The target is a bacterial RelE/StbE family addiction module toxin.

Target sequence: MKIVFSEKAEKQFLKLDHPIQKQIQKFVKRLEQTKNPRETGKMLVGNLLGFWRYRVGDYRLICRIQDKELVIIVVEVGHRRKVYASR

Starting nanobody, numbered sequentially along the chain: EVQLVESGGGVVQPGRSLRLSCAASGFYPAIMVMHWVRQAPGKGLEWIGNIYSGGSTNYNPSLKSLVTISRDDSTNTLYLQMNSLRAEDTAIYYCAKGFYDGSGYYPRLIMSYWGKGTLVTVSS

Predicted starting complex, target first:
């Protein structure tokens, strides 16, 4: 799978502290190597139906998985207390 | 501030190899989609390839056997390795930062920030 960030998610990522940026970078690197992007993470419901969520420490990556294109688009990055469907 | 600086260009003989570098500052290129693009004299822009957020690469099919894109996460540096250079590889080589336009069902890559380029001349 290829991982890309939307413009919004890039801006959110750049505001994070450097240690969190490195943690997310490591996670994205591992996620690109997986053959099953839904092996981890959680499908979101309600007003976020159709999105997938991954956890990286206290942070969440809200994604749209495009199976046909083999692309995962990170559309939002935020602290678990700020994302609607966080755990 | 976003800044991209290409280097490693120069005059090389046909058949030789050359490695170009792109030093990035003001963002973390290891998480961003990065591209190499070239422009030969009097020609339009030609996409060479890219590297995705997790390190996977994709190449222009006509150049795939001649080029390799890599990234050093520890130095925020993007590389373009070119082999078996020919006169038609004479061009200004640019690195560019991209992102995905997530607005549609079929999102597209957008290239938003460009370096000033580095000139490669392949000449005997």
């Amino acid at each position: 799978m290829k991982i890309v960030f939307s413009e919004k998610a890039e801006k959110q990522f750049l505001k994070l502290d450097h240690p969190i940026q490195k943690q997310i970078q490591k996670f994205v690197k591992r996620l690109e190597q997986t053959k099953n992007p839904r092996e981890t993470g959680k499908m979101l419901v309600g007003n976020l139906l159709g999105f997938w969520r991954y956890r990286v420490g206290d942070y969440r990556l809200i994604c749209r998985i495009q199976d046909k294109e083999l692309v995962i688009i990170v559309v939002e990055v935020g602290h678990r207390r700020k994302v609607y469907a966080s755990r | 501030e976003v800044q991209l600086v290409e280097s490693g260009g120069g005059v090389v003989q046909p058949g030789r190899s050359l490695r170009l570098s792109c030093a990035a500052s003001g963002f973390y290129p290891a998480i961003m989609v990065m591209h190499w693009v070239r422009q030969a004299p009097g020609k339009g822009l030609e996409w060479i390839g890219n590297i995705y957020s997790g390190g996977s690469t994709n190449y222009n099919p006509s150049l795939k056997s001649l080029v390799t894109i890599s990234r050093d996460d520890s130095t925020n540096t993007l590389y373009l390795q070119m082999n078996s250079l020919r006169a038609e590889d004479t061009a200004i080589y640019y690195c560019a930062k991209g992102f995905y336009d997530g607005s549609g069902y079929y999102p597209r890559l957008i290239m938003s920030y460009w370096g000033k380029g580095t000139l490669v001349t392949v000449s005997s």

All structures and changes in binding described here are computed predictions, not laboratory measurements.

Which way does binding move with the binder mutations A30V and Y106F? It is predicted to stay about level. In CDR1, Val30 rests against target Gln25, which alanine only grazes. In CDR3, Phe106 reaches target Val71, whereas tyrosine has no steady partner. The extra packing brings no clear benefit, so the starting design remains the parent, the design on which the next candidate is built.

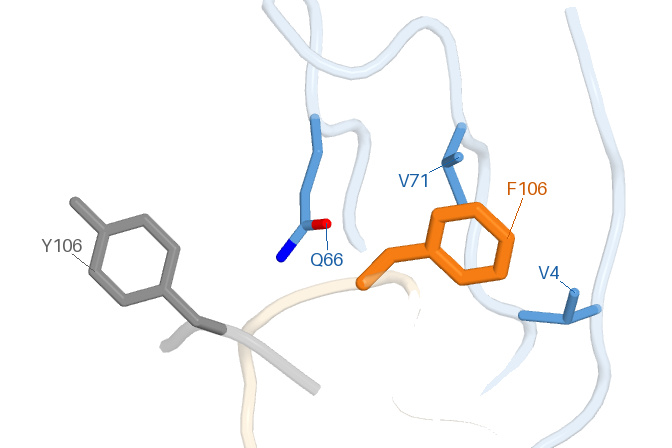
Y106F near target Val4, Gln66 and Val71, with the old binder laid onto the new pose, the old side chain gray, the new one orange and target residues blue. Only one of the repeated predictions is pictured each time, with dashes for its possible hydrogen bonds; only those that persist from model to model count as bonds in the text.

Do Y28S, G98R, Y100F and P107Y improve recognition of the target? No, predicted recognition worsens. In the parent, Tyr28 of CDR1 lies against target Phe13, and Tyr100 of CDR3 against target Val4 and Ile73. Losing the ring at position 28 or crowding CDR3 could be costly, but the candidate cannot be placed reliably, so the cause stays open.

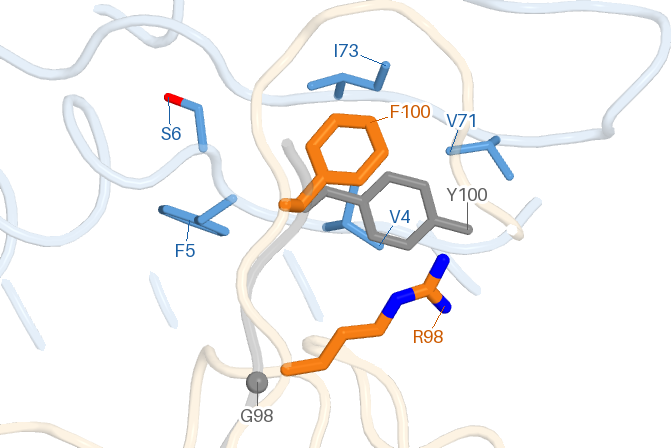
Y100F and G98R with target Val4, Phe5, Ser6, Val71 and Ile73.

Is binding gained or reduced with Y52H and G55L in CDR2? It is predicted to be reduced. The parent's Tyr52 covers Lys2 and Val4 on a target strand, while its Gly55 skims target Glu32. Histidine offers less packing surface and leucine restricts a flexible loop, though without a dependable pose these are only possible reasons.

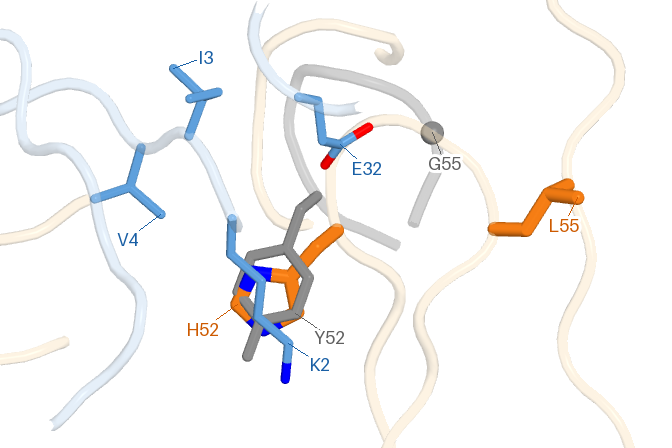
Y52H and G55L with target Lys2, Ile3, Val4 and Glu32.

Are Y52E and F99N likely to make the binder stickier? No, it is expected to be less sticky. Glutamate might pair with target Lys2, but it gives up the ring that also covers target Val4. The parent's Phe99, in CDR3, only brushes target Glu10. The new pose is too uncertain to show which mutation matters.

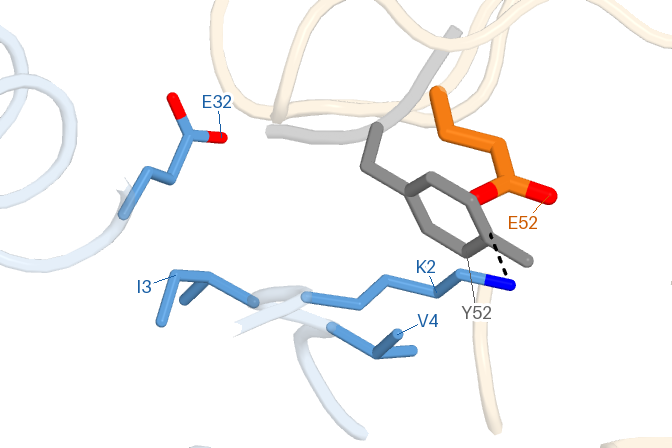
Y52E with target Lys2, Ile3, Val4 and Glu32.

Is the candidate with Y28P and S53E affinity-enhancing, affinity-reducing or neutral? It is modelled as affinity-reducing, with no trustworthy pose. The parent's Ser53, in CDR2, hydrogen bonds to the backbone of target Ile3 and nestles against target Phe5. A longer, charged side chain may fit poorly there, and proline removes the binder ring that meets target Phe13.

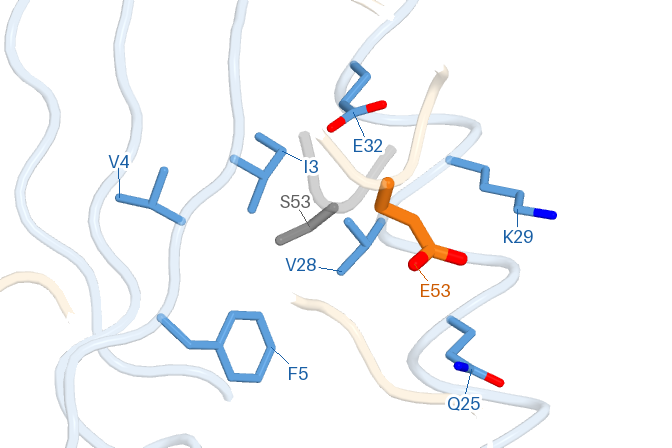
S53E with target Ile3, Phe5, Val28, Lys29 and Glu32.

Could Y28F, A30K, I31L and F99S weaken the interaction? Yes, they are predicted to weaken it. Three of these mutations fall in CDR1, where the parent's Tyr28 meets target Phe13 and its Ile31 meets target Phe5 and Phe13. This hydrophobic patch may be sensitive to shape, but the new contacts are too uncertain to say.

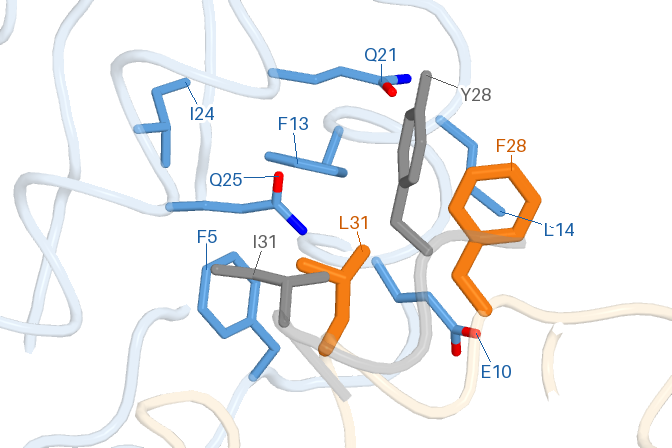
I31L and Y28F with target Phe5, Phe13, Leu14, Ile24 and Gln25.

In which direction do Y100A, G102D, G104R and S112N, all in CDR3, shift binding? Predicted binding improves greatly. Binder Ala100 gives up tyrosine's contact with target Ile73, keeps target Val4 and gains a backbone-to-backbone hydrogen bond with target Phe5. A smaller side chain may let the loop approach the strand.

Binder Asp102 meets target Ser6 and Val75, where glycine has no lasting contact. The binder's Arg104 finds no steady partner, and its Asn112 only grazes target Glu7. This comparison cannot divide the credit, and all four mutations pass into the new parent.

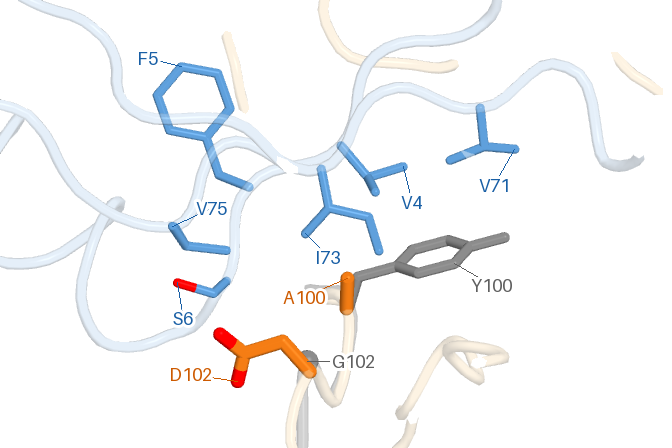
Y100A and G102D with target Val4, Phe5, Ser6, Ile73 and Val75.

Does S53T give better recognition of the target? No, computed recognition worsens. Binder Thr53 leans on target Val28, abandoning serine's hydrogen bonds to target Ile3 and its packing against target Ile3 and Phe5. Binder Asp102 also loses target Val75. In this parent, the new contact apparently does not repay those losses.

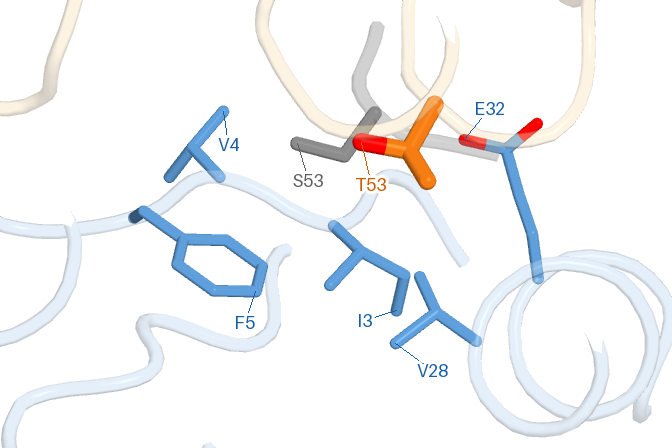
S53T with target Ile3, Val4, Phe5, Val28 and Glu32.

Do M32F, G55K, D102Q and P107Q add to binding or reduce it? They are predicted to reduce it sharply. In CDR1, Phe32 adds target Phe5 and Phe13 to methionine's contacts with target Glu10 and Leu14, and binder Gln102 hydrogen bonds to target Ser6. However, binder Lys55 loses glycine's backbone bond to target Glu32, and binder Ser53 no longer bonds to target Ile3. The added contacts seem not to compensate for a disturbed CDR2.

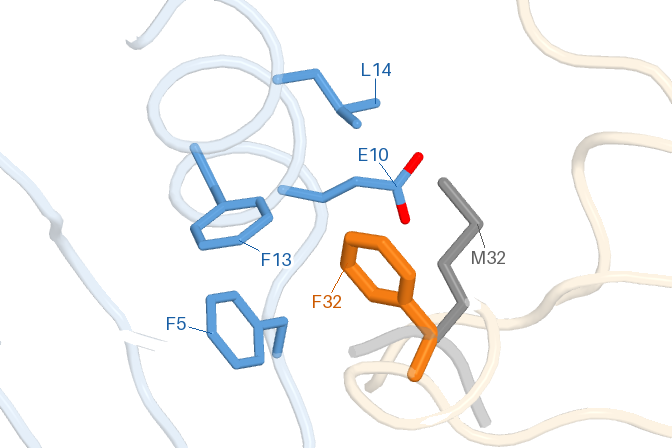
M32F with target Phe5, Glu10, Phe13 and Leu14.

Should I31D and D102Y make the binder stickier? No, it is expected to be much less sticky, and its placement is uncertain. The parent's Ile31 sits among target Phe5, Phe13 and Gln25, where burying a charge would probably be costly. A bulky tyrosine beside target Ser6 and Val75 could also contribute.

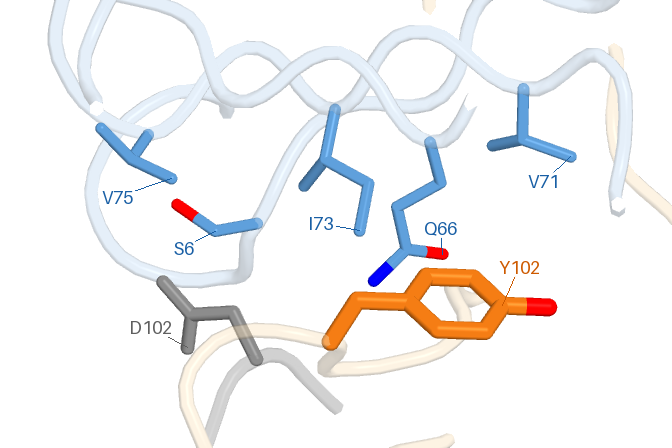
D102Y with target Ser6, Gln66, Val71, Ile73 and Val75.

Does A30Y count as affinity-enhancing, affinity-reducing or neutral? It is predicted to be neutral. Like alanine, binder Tyr30 only skims target Gln25, suggesting an edge position with room to spare. The mutation is not carried forward.

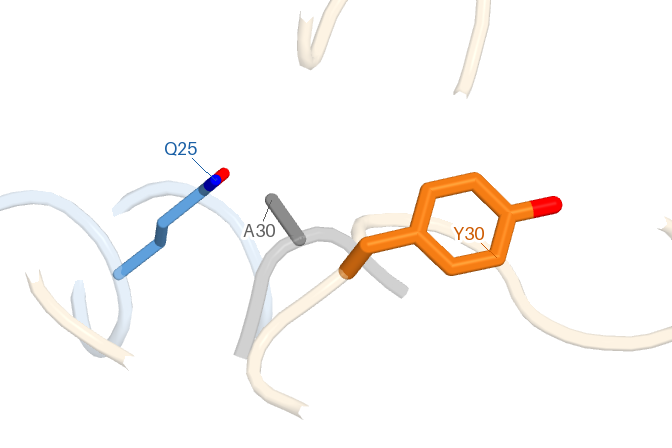
A30Y with target Gln25.

Could A100Y weaken the interaction? Yes, the modelled interaction is weaker. Restoring binder Tyr100 brings packing against target Ile73 and a hydrogen bond to target Gln66, but removes the backbone bond to target Phe5. Binder Asp102 also leaves target Ser6 and Val75. This single reversal shows that alanine contributes in the parent, probably by letting CDR3 lie close to the strand.

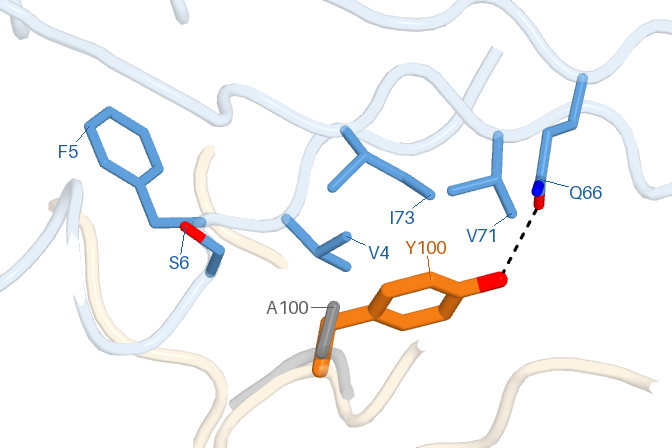
A100Y with target Val4, Phe5, Ser6, Gln66 and Ile73.

How does binding change with I31L and Y106N? Predicted binding deteriorates badly. Binder Leu31 leaves target Phe5 and picks up Ile24 and Val28 on a target helix, while binder Asn106 loses tyrosine's contact with target Glu69. The binder's Ser53 and Leu109 also lose packing on target Phe5 and Val4, respectively. A looser fit along the strand may be responsible, though neither mutation is isolated.

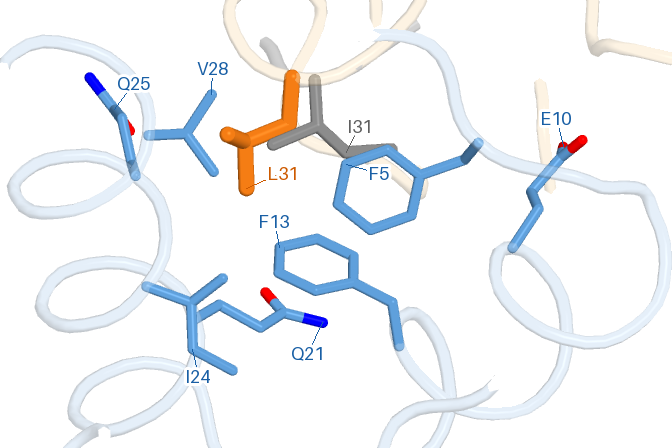
I31L with target Phe5, Phe13, Ile24, Gln25 and Val28.

Is the target better recognized with S53I and Y105T? No, recognition is predicted to worsen. Binder Ile53 fits against target Ile3, Phe5 and Val28 but lacks serine's hydrogen bonds to the strand. In CDR3, Thr105 loses the backbone bond that tyrosine makes to target Gln66. Either polar loss could outweigh the added packing.

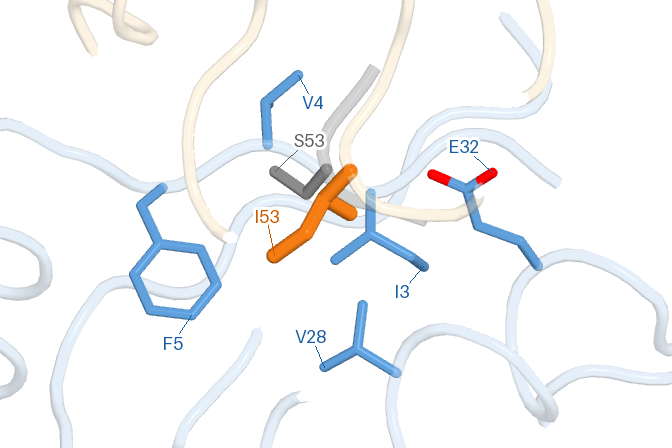
S53I with target Ile3, Val4, Phe5, Val28 and Glu32.

Is binding gained or reduced with Y106K? Neither, as computed binding is about the same. Tyrosine rests against target Glu69, whereas lysine hardly reaches it and forms no salt bridge despite the opposite charge. Binder Ala100 gains target Ile73 as binder Asp102 loses target Ser6. The parent is kept.

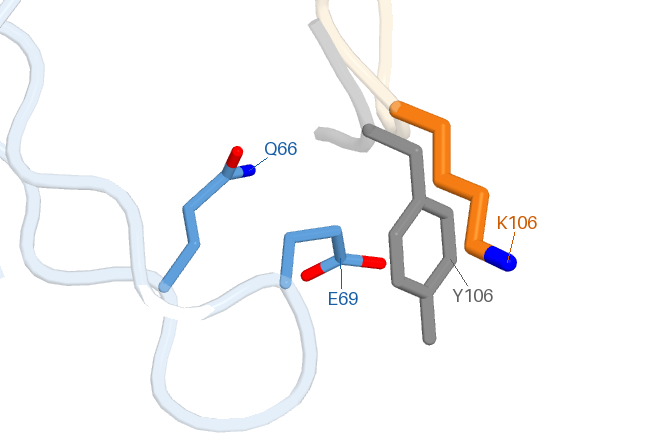
Y106K with target Gln66 and Glu69.

Is F99S likely to make the binder stickier? Yes, it is expected to be stickier. Binder Phe99 lies against target Glu7, whereas Ser99 hydrogen bonds to the backbone of target Phe5 and Glu7, and also to target Glu10. A small hydroxyl seems to suit this polar spot better than a ring, even though binder Asp102 loses its packing.

This candidate becomes the parent. F99S also appears in an earlier, poorer candidate alongside three CDR1 mutations, so a group's outcome need not apply to each member.

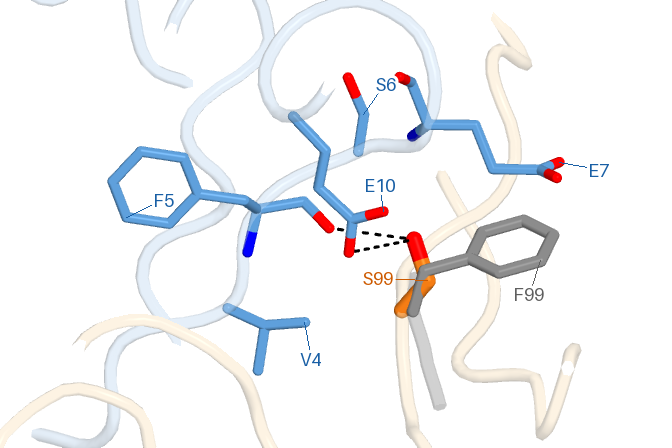
F99S with target Val4, Phe5, Ser6, Glu7 and Glu10.

Are I31L, Y52F, Y106F and I110T together affinity-enhancing, affinity-reducing or neutral? They are predicted to be strongly affinity-reducing. Binder Leu31 gains a backbone bond with target Phe5, but binder Ser99 loses its own bond to that residue. Binder Phe52 trades target Val4 for Val71, and binder Phe106 lets go of target Gln66 and Glu69. The salt bridge from binder Lys97 to target Glu10 also disappears. Such scattered changes suggest a shifted interface, with no single mutation clearly responsible.

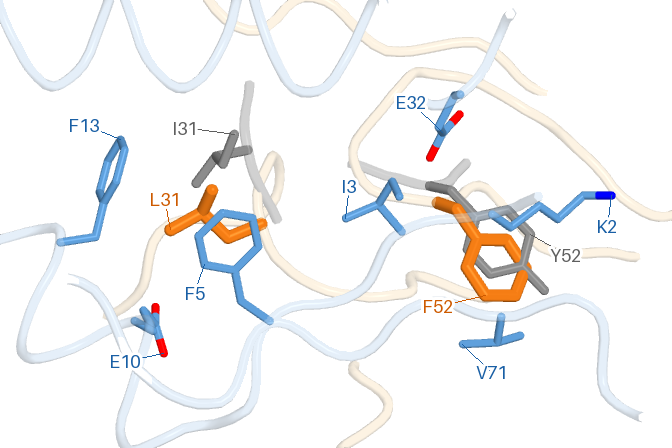
I31L and Y52F with target Lys2, Phe5, Glu10, Phe13 and Val71.

Could S53T and S56T weaken the interaction? That is unlikely, as they are predicted to strengthen it. Binder Thr53 leaves target Ile3 and Phe5 for Val28 and Lys29 on the target helix. Binder Thr56 keeps a side-chain hydrogen bond to target Glu32, while dropping its backbone bond there and its contact with target Lys2. Elsewhere, binder Tyr28 reaches target Gln25 and binder Asn112 bonds to target Glu10.

Because S53T alone fares worse in an earlier parent, the gain may depend on Thr56, on the Ser99 now in the binder, or on both. The two threonines are carried forward.

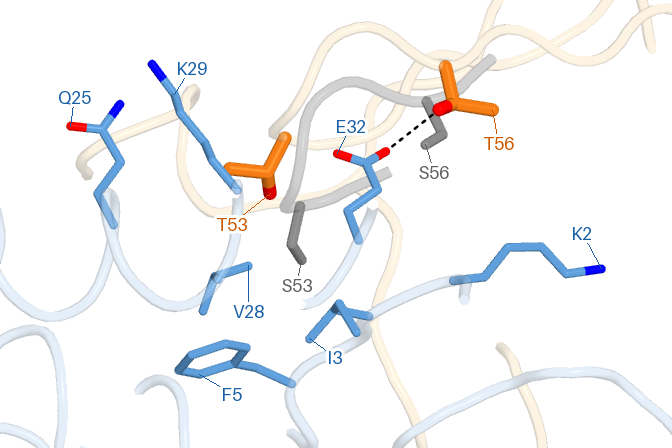
S53T and S56T with target Lys2, Ile3, Phe5, Val28, Lys29 and Glu32.

Which way does binding go with Y52G, T53Q, D101S and Y106F? It is predicted to deteriorate greatly. Glycine removes the ring that meets target Lys2, glutamine needs more room beside target Val28 and Lys29, and phenylalanine lacks the hydroxyl that bonds to target Glu69. The parent's Asp101 only grazes target Ser6 and Glu7. No reliable pose emerges to separate these effects.

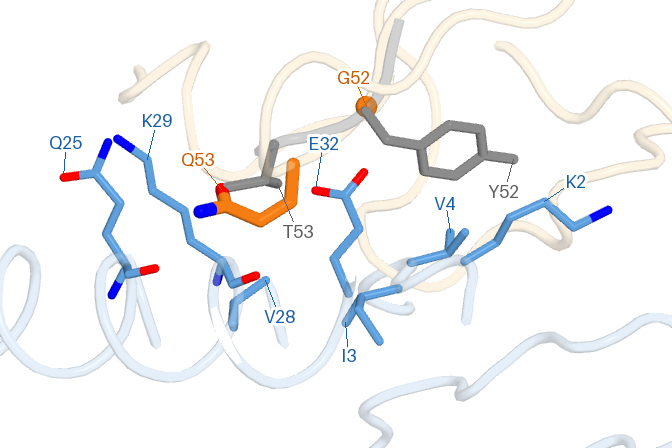
T53Q and Y52G near target Lys2, Val4, Val28 and Lys29, with the candidate laid onto the earlier design's pose.

The best design overall carries S53T, S56T, F99S, Y100A, G102D, G104R and S112N. It is predicted to bind far better than the start, with a confidently modelled interface.

Its sequence is: EVQLVESGGGVVQPGRSLRLSCAASGFYPAIMVMHWVRQAPGKGLEWIGNIYTGGTTNYNPSLKSLVTISRDDSTNTLYLQMNSLRAEDTAIYYCAKGSADDSRYYPRLIMNYWGKGTLVTVSS

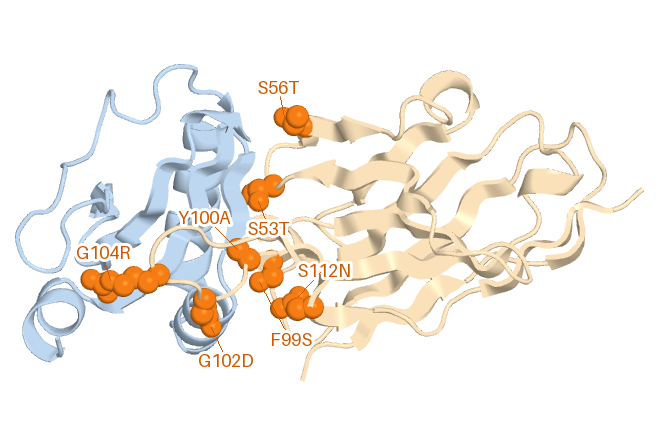
The whole final complex, with the target pale blue, the binder pale orange and side chains that differ from the start as orange spheres.

The predictions favor small CDR3 residues that can reach the target backbone around Phe5 and Glu7. Binder Ser99 and Ala100 have the clearest support, each from a single mutation. Around them, the binder's Lys97 and Asn112 supply charged and polar partners for target Glu10, and its Asp102 hydrogen bonds along target Ser6 to Lys8, although these three are never tested alone.

In CDR1, the favored design keeps hydrophobic side chains, with Tyr28 against target Phe13 and Ile31 among target Phe5, Phe13, Ile24 and Val28. In CDR2, it keeps Tyr52 over target Lys2 and uses small hydroxyl residues at positions 53 and 56, facing target Val28, Lys29 and Glu32. The choice between serine and threonine there appears to depend on the rest of the binder.

The predictions argue against large rings at binder positions 99 and 100. Every candidate that replaces binder Tyr28, Ile31 or Tyr52, or puts something larger than threonine at position 53, also fares worse, though always in company with other mutations. Binder positions 30 and 106 tolerate some changes without any predicted gain.